Researcher: The surface our nanobody covers is a helical patch on a Streptomyces RNA polymerase sigma factor, with hydrophobic side chains beside polar and charged ones.

The target is MTVGPPGVGTRDGDREESDARVIERSRDEPELFAVLYDRYADTVHRYAARRLGPEAAEDLMAETFVTAFQRRHTYDLERADARPWLFGIATNLVGRHRRAEARRFRALARLPAPVEHEEAVADRAVV

The starting nanobody is QVQLVESGGGLVQAGGSLRLSCAASGSIFDFNEMGWYRQAPGKERELVAAIFLEGDPRYADSVKGRFTISRDNAKNTVYLQMNSLKPEDTAVYYCNFLQFLFKGGGFKIIMYWGKGTPVTVSS

Here is the predicted structure of the unmutated complex.
Amino acid sequence: MTVGPPGVGTRDGDREESDARVIERSRDEPELFAVLYDRYADTVHRYAARRLGPEAAEDLMAETFVTAFQRRHTYDLERADARPWLFGIATNLVGRHRRAEARRFRALARLPAPVEHEEAVADRAVV
Amino acid sequence: QVQLVESGGGLVQAGGSLRLSCAASGSIFDFNEMGWYRQAPGKERELVAAIFLEGDPRYADSVKGRFTISRDNAKNTVYLQMNSLKPEDTAVYYCNFLQFLFKGGGFKIIMYWGKGTPVTVSS
């Protein structure tokens, strides 16, 4: 992005920066990808919760954005709106998760499922 | 802090094979990607291969079919099996460790680089 002299419409451009522009810039400044997360994390989370339930939704939402970050170099920059791309990734991951659950369900033959500890996440986040 | 220890580089004849290893230690988060970049003299550093946890390996077009990336999550170690090596593969190979932190509704990316291991492929 070429910025003109101060006061030339570039400030409005920063506020209206497209998803494609954010993704493009994130190729050189990886931390800028967080803008895309800030925009769409809630939307992806709701999608994941609707499809897999609330228990799996946080992990699937996280995996969607990690996958998107990994693929930022191949994003079609002519597409200003990244939502179809993010949902494509999320939908693929939902399918993968459902197949893994089906295999686990059949393999475990009704063994008690491991407890998914929401409260343990805080302790694991200590670094 | 994450520390990266690379090994396995060296001199090999064209058509030969090498296996690179990189072990990560320190403060490792649940979501991370490990990979290899390389830099030949006078060129920019380029991606060779990367793998998220245990799946979804990615490769540069120039190495597809010849190189295989894998990892052992119990050891936080990534491997690059390099087969059918060509003189064009000569470079310093750098381990890359990239971890993702989802905290307080936010998203943070932290990157670490190894010191590099030289690979020379002679004609």
């Amino acid at each position: 992005m070429t910025v003109g002299p101060p006061g030339v419409g570039t400030r409005d451009g920063d506020r209206e920066e497209s998803d494609a522009r954010v993704i493009e810039r994130s190729r050189d400044e990886p931390e800028l990808f967080a803008v895309l997360y800030d925009r769409y994390a809630d939307t992806v989370h709701r999608y994941a919760a609707r499809r897999l339930g609330p228990e799996a939704a946080e992990d699937l939402m996280a995996e969607t954005f990690v996958t998107a970050f990994q693929r930022r170099h191949t994003y079609d920059l002519e597409r200003a709106d990244a939502r179809p791309w993010l949902f494509g990734i999320a939908t693929n991951l939902v399918g993968r998760h459902r197949r893994a659950e089906a295999r686990r369900f059949r393999a475990l033959a009704r063994l008690p499922a491991p407890v998914e500890h929401e409260e343990a996440v805080a302790d694991r986040a200590v670094v | 802090q994450v520390q990266l220890v690379e090994s396995g580089g060296g001199l090999v004849q064209a058509g030969g094979s090498l296996r690179l290893s990189c072990a990560a230690s320190g403060s490792i988060f649940d979501f991370n990607e490990m990979g290899w970049y390389r830099q030949a003299p006078g060129k920019e550093r380029e991606l060779v291969a990367a793998i998220f946890l245990e799946g979804d390996p990615r490769y540069a077009d120039s190495v597809k079919g010849r190189f295989t990336i894998s990892r052992d999550n119990a050891k936080n170690t990534v491997y690059l099996q390099m087969n059918s090596l060509k003189p064009e593969d000569t470079a310093v190979y750098y381990c890359n460790f990239l971890q993702f932190l989802f905290k307080g509704g936010g998203f943070k990316i932290i990157m670490y680089w190894g010191k590099g291991t030289p690979v020379t492929v002679s004609s």

Modeller: Every structure here, and every gain, loss or tie, is a computational estimate rather than a measurement. Numbering runs sequentially along each chain, not by an antibody scheme. Initially, CDR3 covers target P30, F33, A34, Y37, A62, V66 and F69, while CDR1 and CDR2 both reach target Q70.

Researcher: Take F52→L in CDR2 and L98→Y in CDR3. F52 touches target V66 and Q70, and L98 touches target F69. What happens to affinity?

Modeller: Predicted affinity falls, so the starting design remains the incumbent. No reliable pose emerges to explain why.

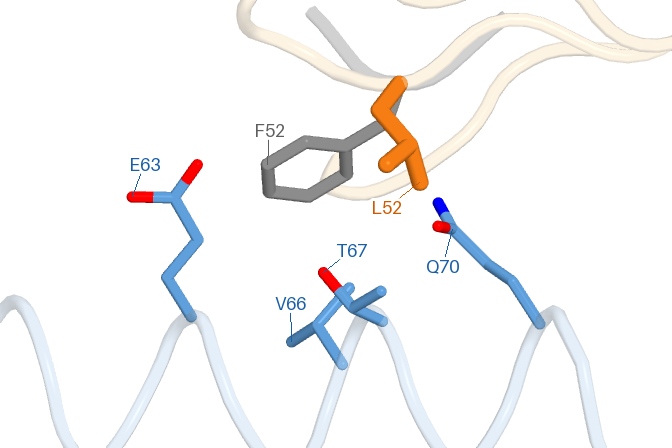
F52→L overlaid on the earlier pose near target V66 and Q70, with the old side chain gray, the new orange and target residues blue. Dashes in these pictures mark polar contacts in a single prediction; a bond that most other predictions lack is treated as absent in the text.

Researcher: In CDR3, G104 has no stable contact and M111 touches target P30. Would I regret ordering G104→P with M111→Q?

Modeller: No, predicted binding improves, and both swaps carry forward. Q111 keeps P30 and adds a hydrogen bond to target E31. The pose shifts, and binder F107 leaves target F33. The new bond may help, or P104, still without a steady partner, may stiffen the loop.

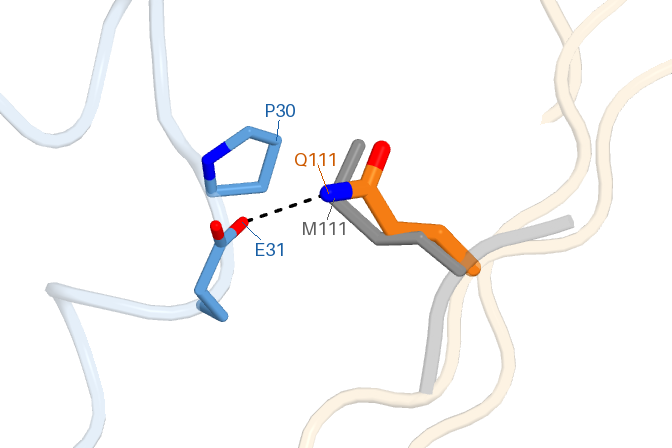
M111→Q beside target P30 and E31, with the old binder overlaid on the new pose.

Researcher: Also in CDR3, K103 lacks a steady partner, while I109 touches target P30, E31 and F69. Does K103→R with I109→F lose affinity?

Modeller: Yes, the predicted loss is large, with no dependable pose. A rigid ring may fit poorly where isoleucine sat, though neither swap is isolated.

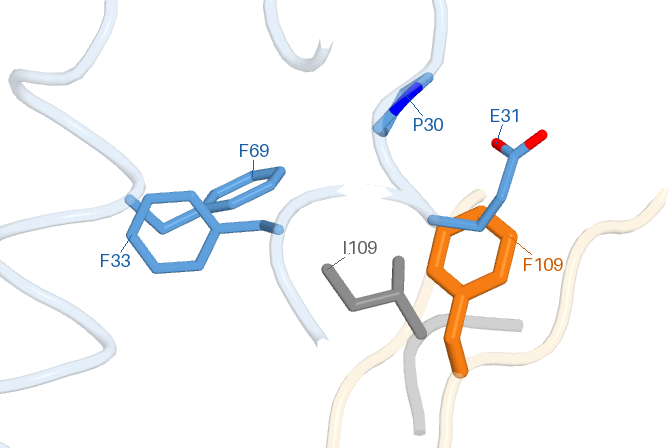
I109→F among target P30, E31, F33 and F69.

Researcher: CDR2's R58 hydrogen-bonds to target H73 but lies near the like-charged target R72. Would R58→Q with I109→Y beat the incumbent?

Modeller: Probably not; it's predicted to fall short. In a different pose, Q58 touches H73 without that bond, and Y109 keeps only target E31. Losing hydrophobic contact with target P30 and F69 may outweigh any relief from repulsion.

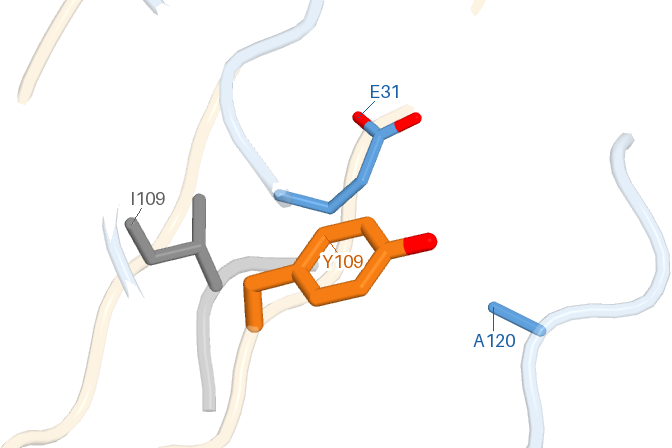
I109→Y near target E31 and A120, with the old binder overlaid on the new pose.

Researcher: F52 now touches target Q70, and L98 touches target P30 and F69. What do F52→T and L98→V do to affinity?

Modeller: Computed affinity falls. T52 retains Q70, but V98 loses P30, suggesting that the shorter valine fills this spot less well.

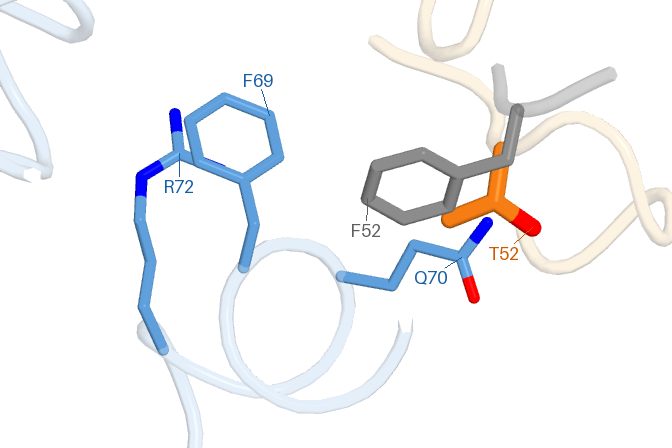
F52→T near target F69, Q70 and R72.

Researcher: CDR3's F102 rests against target Y37, A62 and V66. Would I regret F102→K, together with F52→I beside target Q70?

Modeller: Probably; modelled binding gets much worse, and no convincing pose appears. Putting a charge on that hydrophobic patch is a plausible cause.

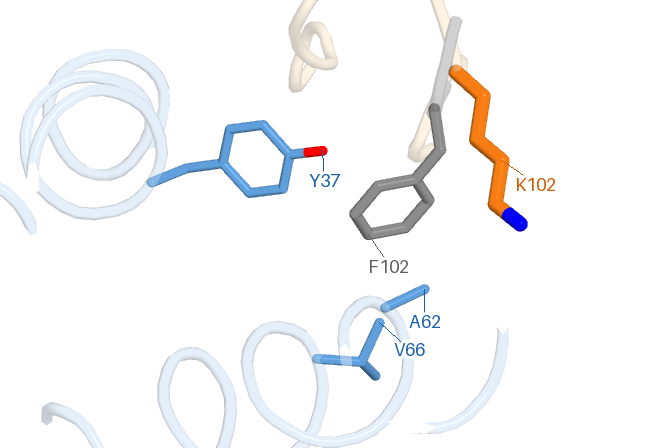
F102→K beside target Y37, A62 and V66.

Researcher: This step pairs R58→Y, at target H73, with F107→A in CDR3, where the ring touches target A34 and Y37. Is affinity lost?

Modeller: No, predicted affinity is roughly preserved, and the incumbent stays. Y58 touches target H73 and T74, and A107 keeps both partners. As the pose shifts, binder L47 reaches H73 and binder F102 gains target F33 and F65, perhaps compensating for the missing ring.

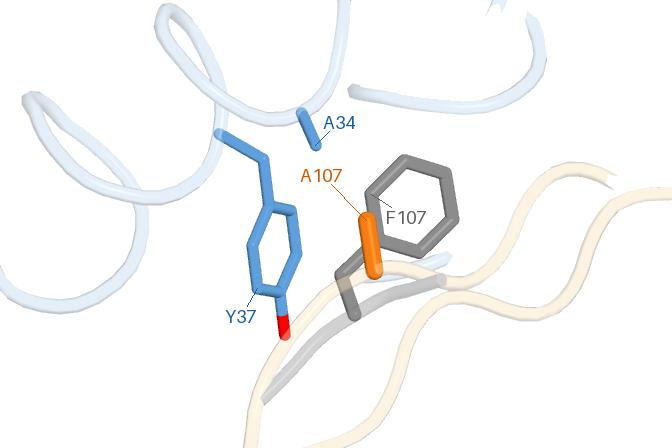
F107→A beside target A34 and Y37.

Researcher: With F52 still against target Q70 and F107 against target A34 and Y37, would F52→L plus F107→R beat the incumbent?

Modeller: Probably not; it's predicted to fall far short, without a trustworthy pose. Arginine may suit that nonpolar surface poorly, but F52→L was also in an earlier loser.

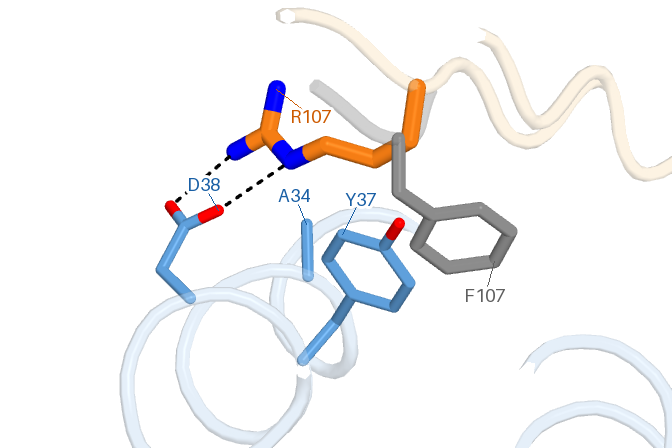
F107→R near target A34, Y37 and D38.

Researcher: What happens with F102→R, F107→I and I109→M? Both phenylalanines touch target Y37, and I109 spans target P30, E31 and F69.

Modeller: Predicted affinity falls sharply, and the binder's placement is uncertain. A positive charge at 102 is again suspect, although the other swaps could contribute.

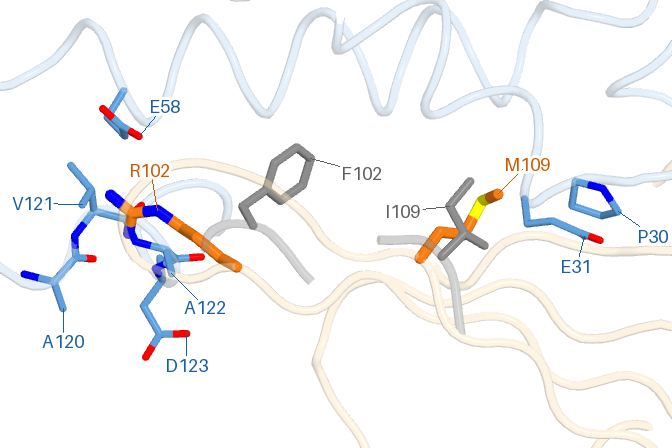
I109→M and F102→R overlaid on the earlier pose, with target residues including P30, E31 and E58.

Researcher: Would I regret F52→T, R58→Y and F100→V? F52 touches target Q70, R58 target H73, and CDR3's F100 target V66 and F69.

Modeller: No, predicted binding improves, making this the incumbent. T52 keeps Q70, V100 keeps F69, and Y58 touches target H73 and T74. The shifted pose adds hydrogen bonds from binder E33 to H73 and binder E54 to Q70, and F107 regains target F33. Smaller side chains and less repulsion near target R72 may together let the loops settle better.

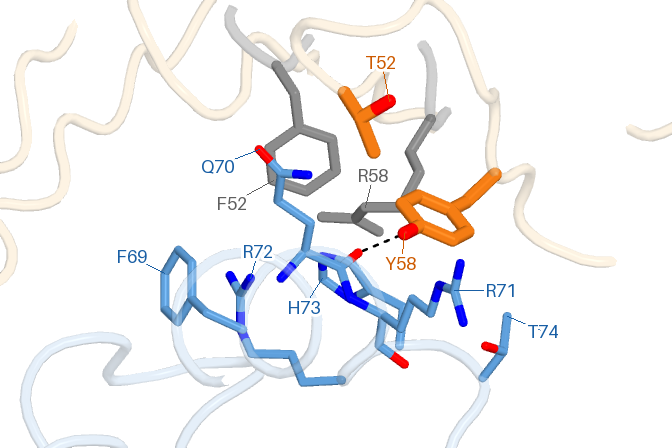
R58→Y and F52→T along target F69 through T74.

Researcher: CDR1's E33 now forms a salt bridge with target R72, CDR3's G106 grazes target Y37, and I109 retains its partners. Does combining E33→W, G106→Y and I109→R lose affinity?

Modeller: Yes, a great deal in the prediction, with no clear pose. Removing the salt bridge, adding bulk and placing a charge near target F69 could each hurt.

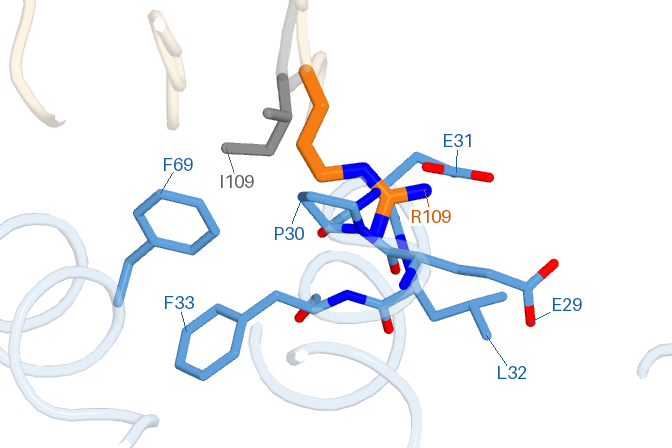
I109→R overlaid on the earlier pose near target P30, E31, F33 and F69.

Researcher: CDR2's L53 just brushes target Q70, and K103 still has no stable partner. Would L53→S with K103→R beat the incumbent?

Modeller: Probably not; it's expected to fall short. Contacts at both positions are unchanged, and binder F31 gains target V66, so the contacts don't explain the decline.

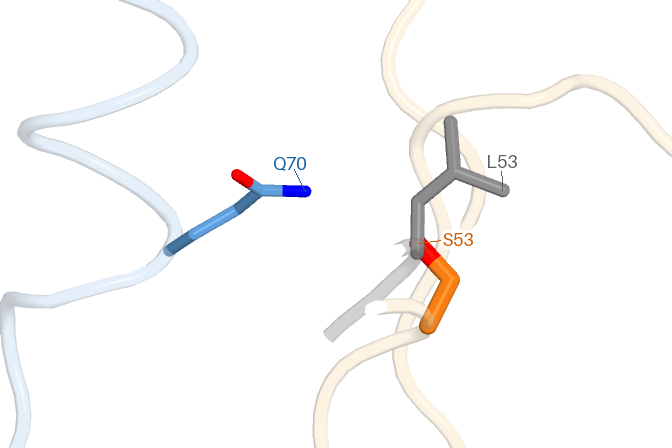
L53→S beside target Q70.

Researcher: T52 rests on target Q70, while CDR3's K108 makes no lasting contact. What happens with T52→N and K108→S?

Modeller: Predicted affinity rises, and both are kept. N52 still touches Q70 and adds a hydrogen bond to its backbone, while binder N32 replaces E54 in bonding to Q70. The amide may suit this polar edge, though S108 could contribute.

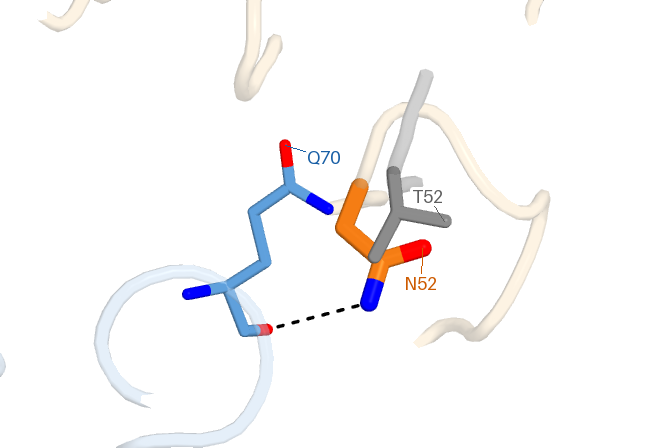
T52→N beside target Q70.

Researcher: Would I regret L53→T, where leucine skims target Q70, with L98→Y, where it touches target P30 and F69?

Modeller: Probably; computed binding gets much worse. Yet T53 hydrogen-bonds to Q70 and Y98 retains both partners. Tyrosine might crowd the site, but the contacts alone give no explanation.

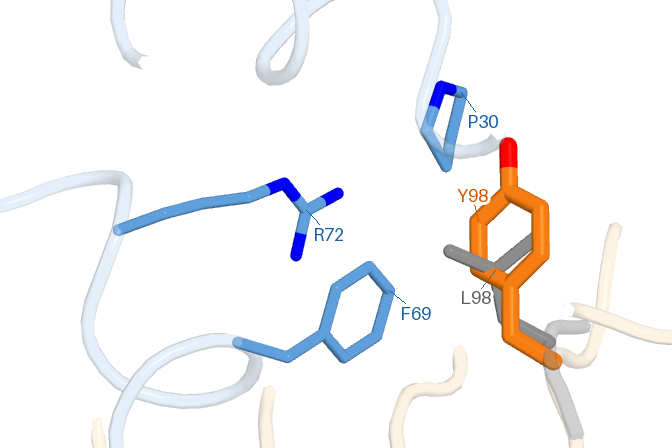
L98→Y near target P30, F69 and R72.

Researcher: G106 grazes target Y37, and F107 now touches target F33, A34, Y37, F65 and F69. Does G106→S with F107→S lose affinity?

Modeller: No, it gains predicted affinity and becomes the incumbent. S107 keeps only Y37, but the backbones of binder S106 and K103 hydrogen-bond to that tyrosine, and F102 picks up target F33 and F65. The loop seems to let one ring take over part of the other's job.

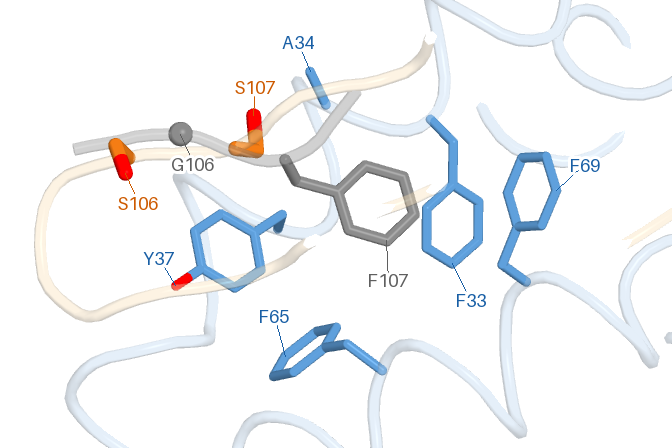
F107→S and G106→S with target F33, A34, Y37, F65 and F69.

Researcher: E33 pairs with target R72 and H73, F102 covers that enlarged patch, and I109 now also reaches target F33 and A34. Would E33→D, F102→M and I109→Y beat the incumbent?

Modeller: Probably not; the prediction puts it far behind, with no settled pose. Charge is conserved, so altered reach and shape may be responsible.

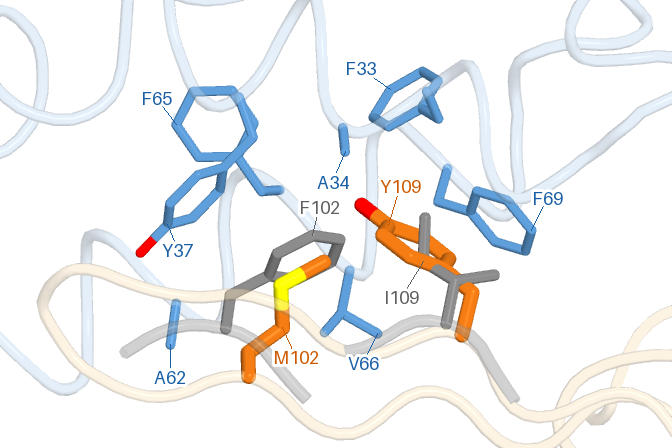
I109→Y and F102→M amid target residues including F33, Y37, F65 and F69.

Researcher: L53 still brushes target Q70, and K103's backbone bonds to target Y37. What happens with L53→S and K103→S?

Modeller: Predicted affinity falls. S53 hydrogen-bonds to Q70, S103 keeps the backbone bond, and the binder's own Y37 bonds to the backbone of target R27. However, binder E54 loses its salt bridge with target R71, which may outweigh those additions.

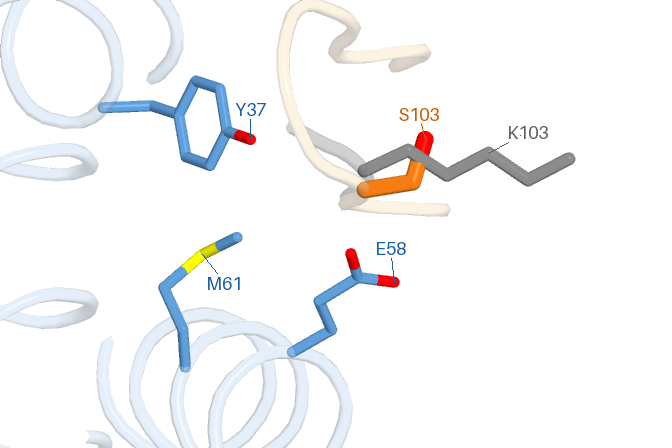
K103→S near target Y37, E58 and M61.

Researcher: Which design comes out best?

Modeller: The incumbent, predicted to bind far better than the start. It carries F52→N, R58→Y, F100→V, G104→P, G106→S, F107→S, K108→S and M111→Q.

Its sequence is QVQLVESGGGLVQAGGSLRLSCAASGSIFDFNEMGWYRQAPGKERELVAAINLEGDPYYADSVKGRFTISRDNAKNTVYLQMNSLKPEDTAVYYCNFLQVLFKPGSSSIIQYWGKGTPVTVSS

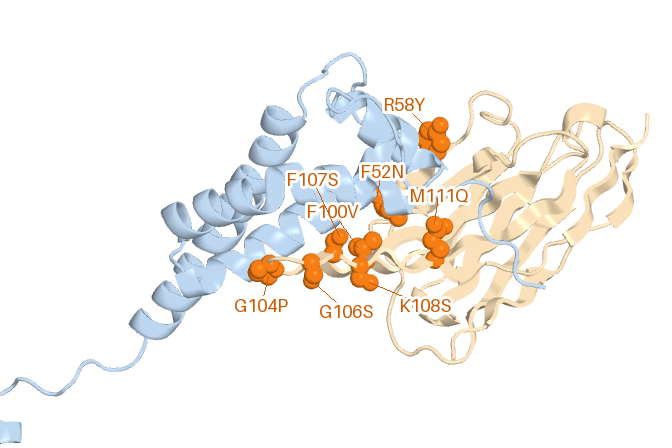
The final complex, with the target pale blue, the binder pale orange and side chains changed from the start as orange spheres.

Researcher: So what does this target want from a binder?

Modeller: The predictions favor a closely fitted hydrophobic center: aromatic F102 against target F33, Y37, A62, F65 and V66, and aliphatic L98, V100 and I109 around target F69. Nearby, they favor P104 against target E58 and M61, and small residues at 106 and 107, with the loop's backbone bonding to target Y37.

Around the rim, they favor binder amides N32 and N52 at target Q70, and Q111 at target E31. Acidic binder E33 and E54 pair with target R72 and R71, while uncharged Y58 rests on target H73.

They disfavor positive charge at binder 102, 107 or 109, rings at 98 or 109, a shorter side chain at 98, and small polar replacements for L53. Because every step combines swaps, each of these preferences remains an inference.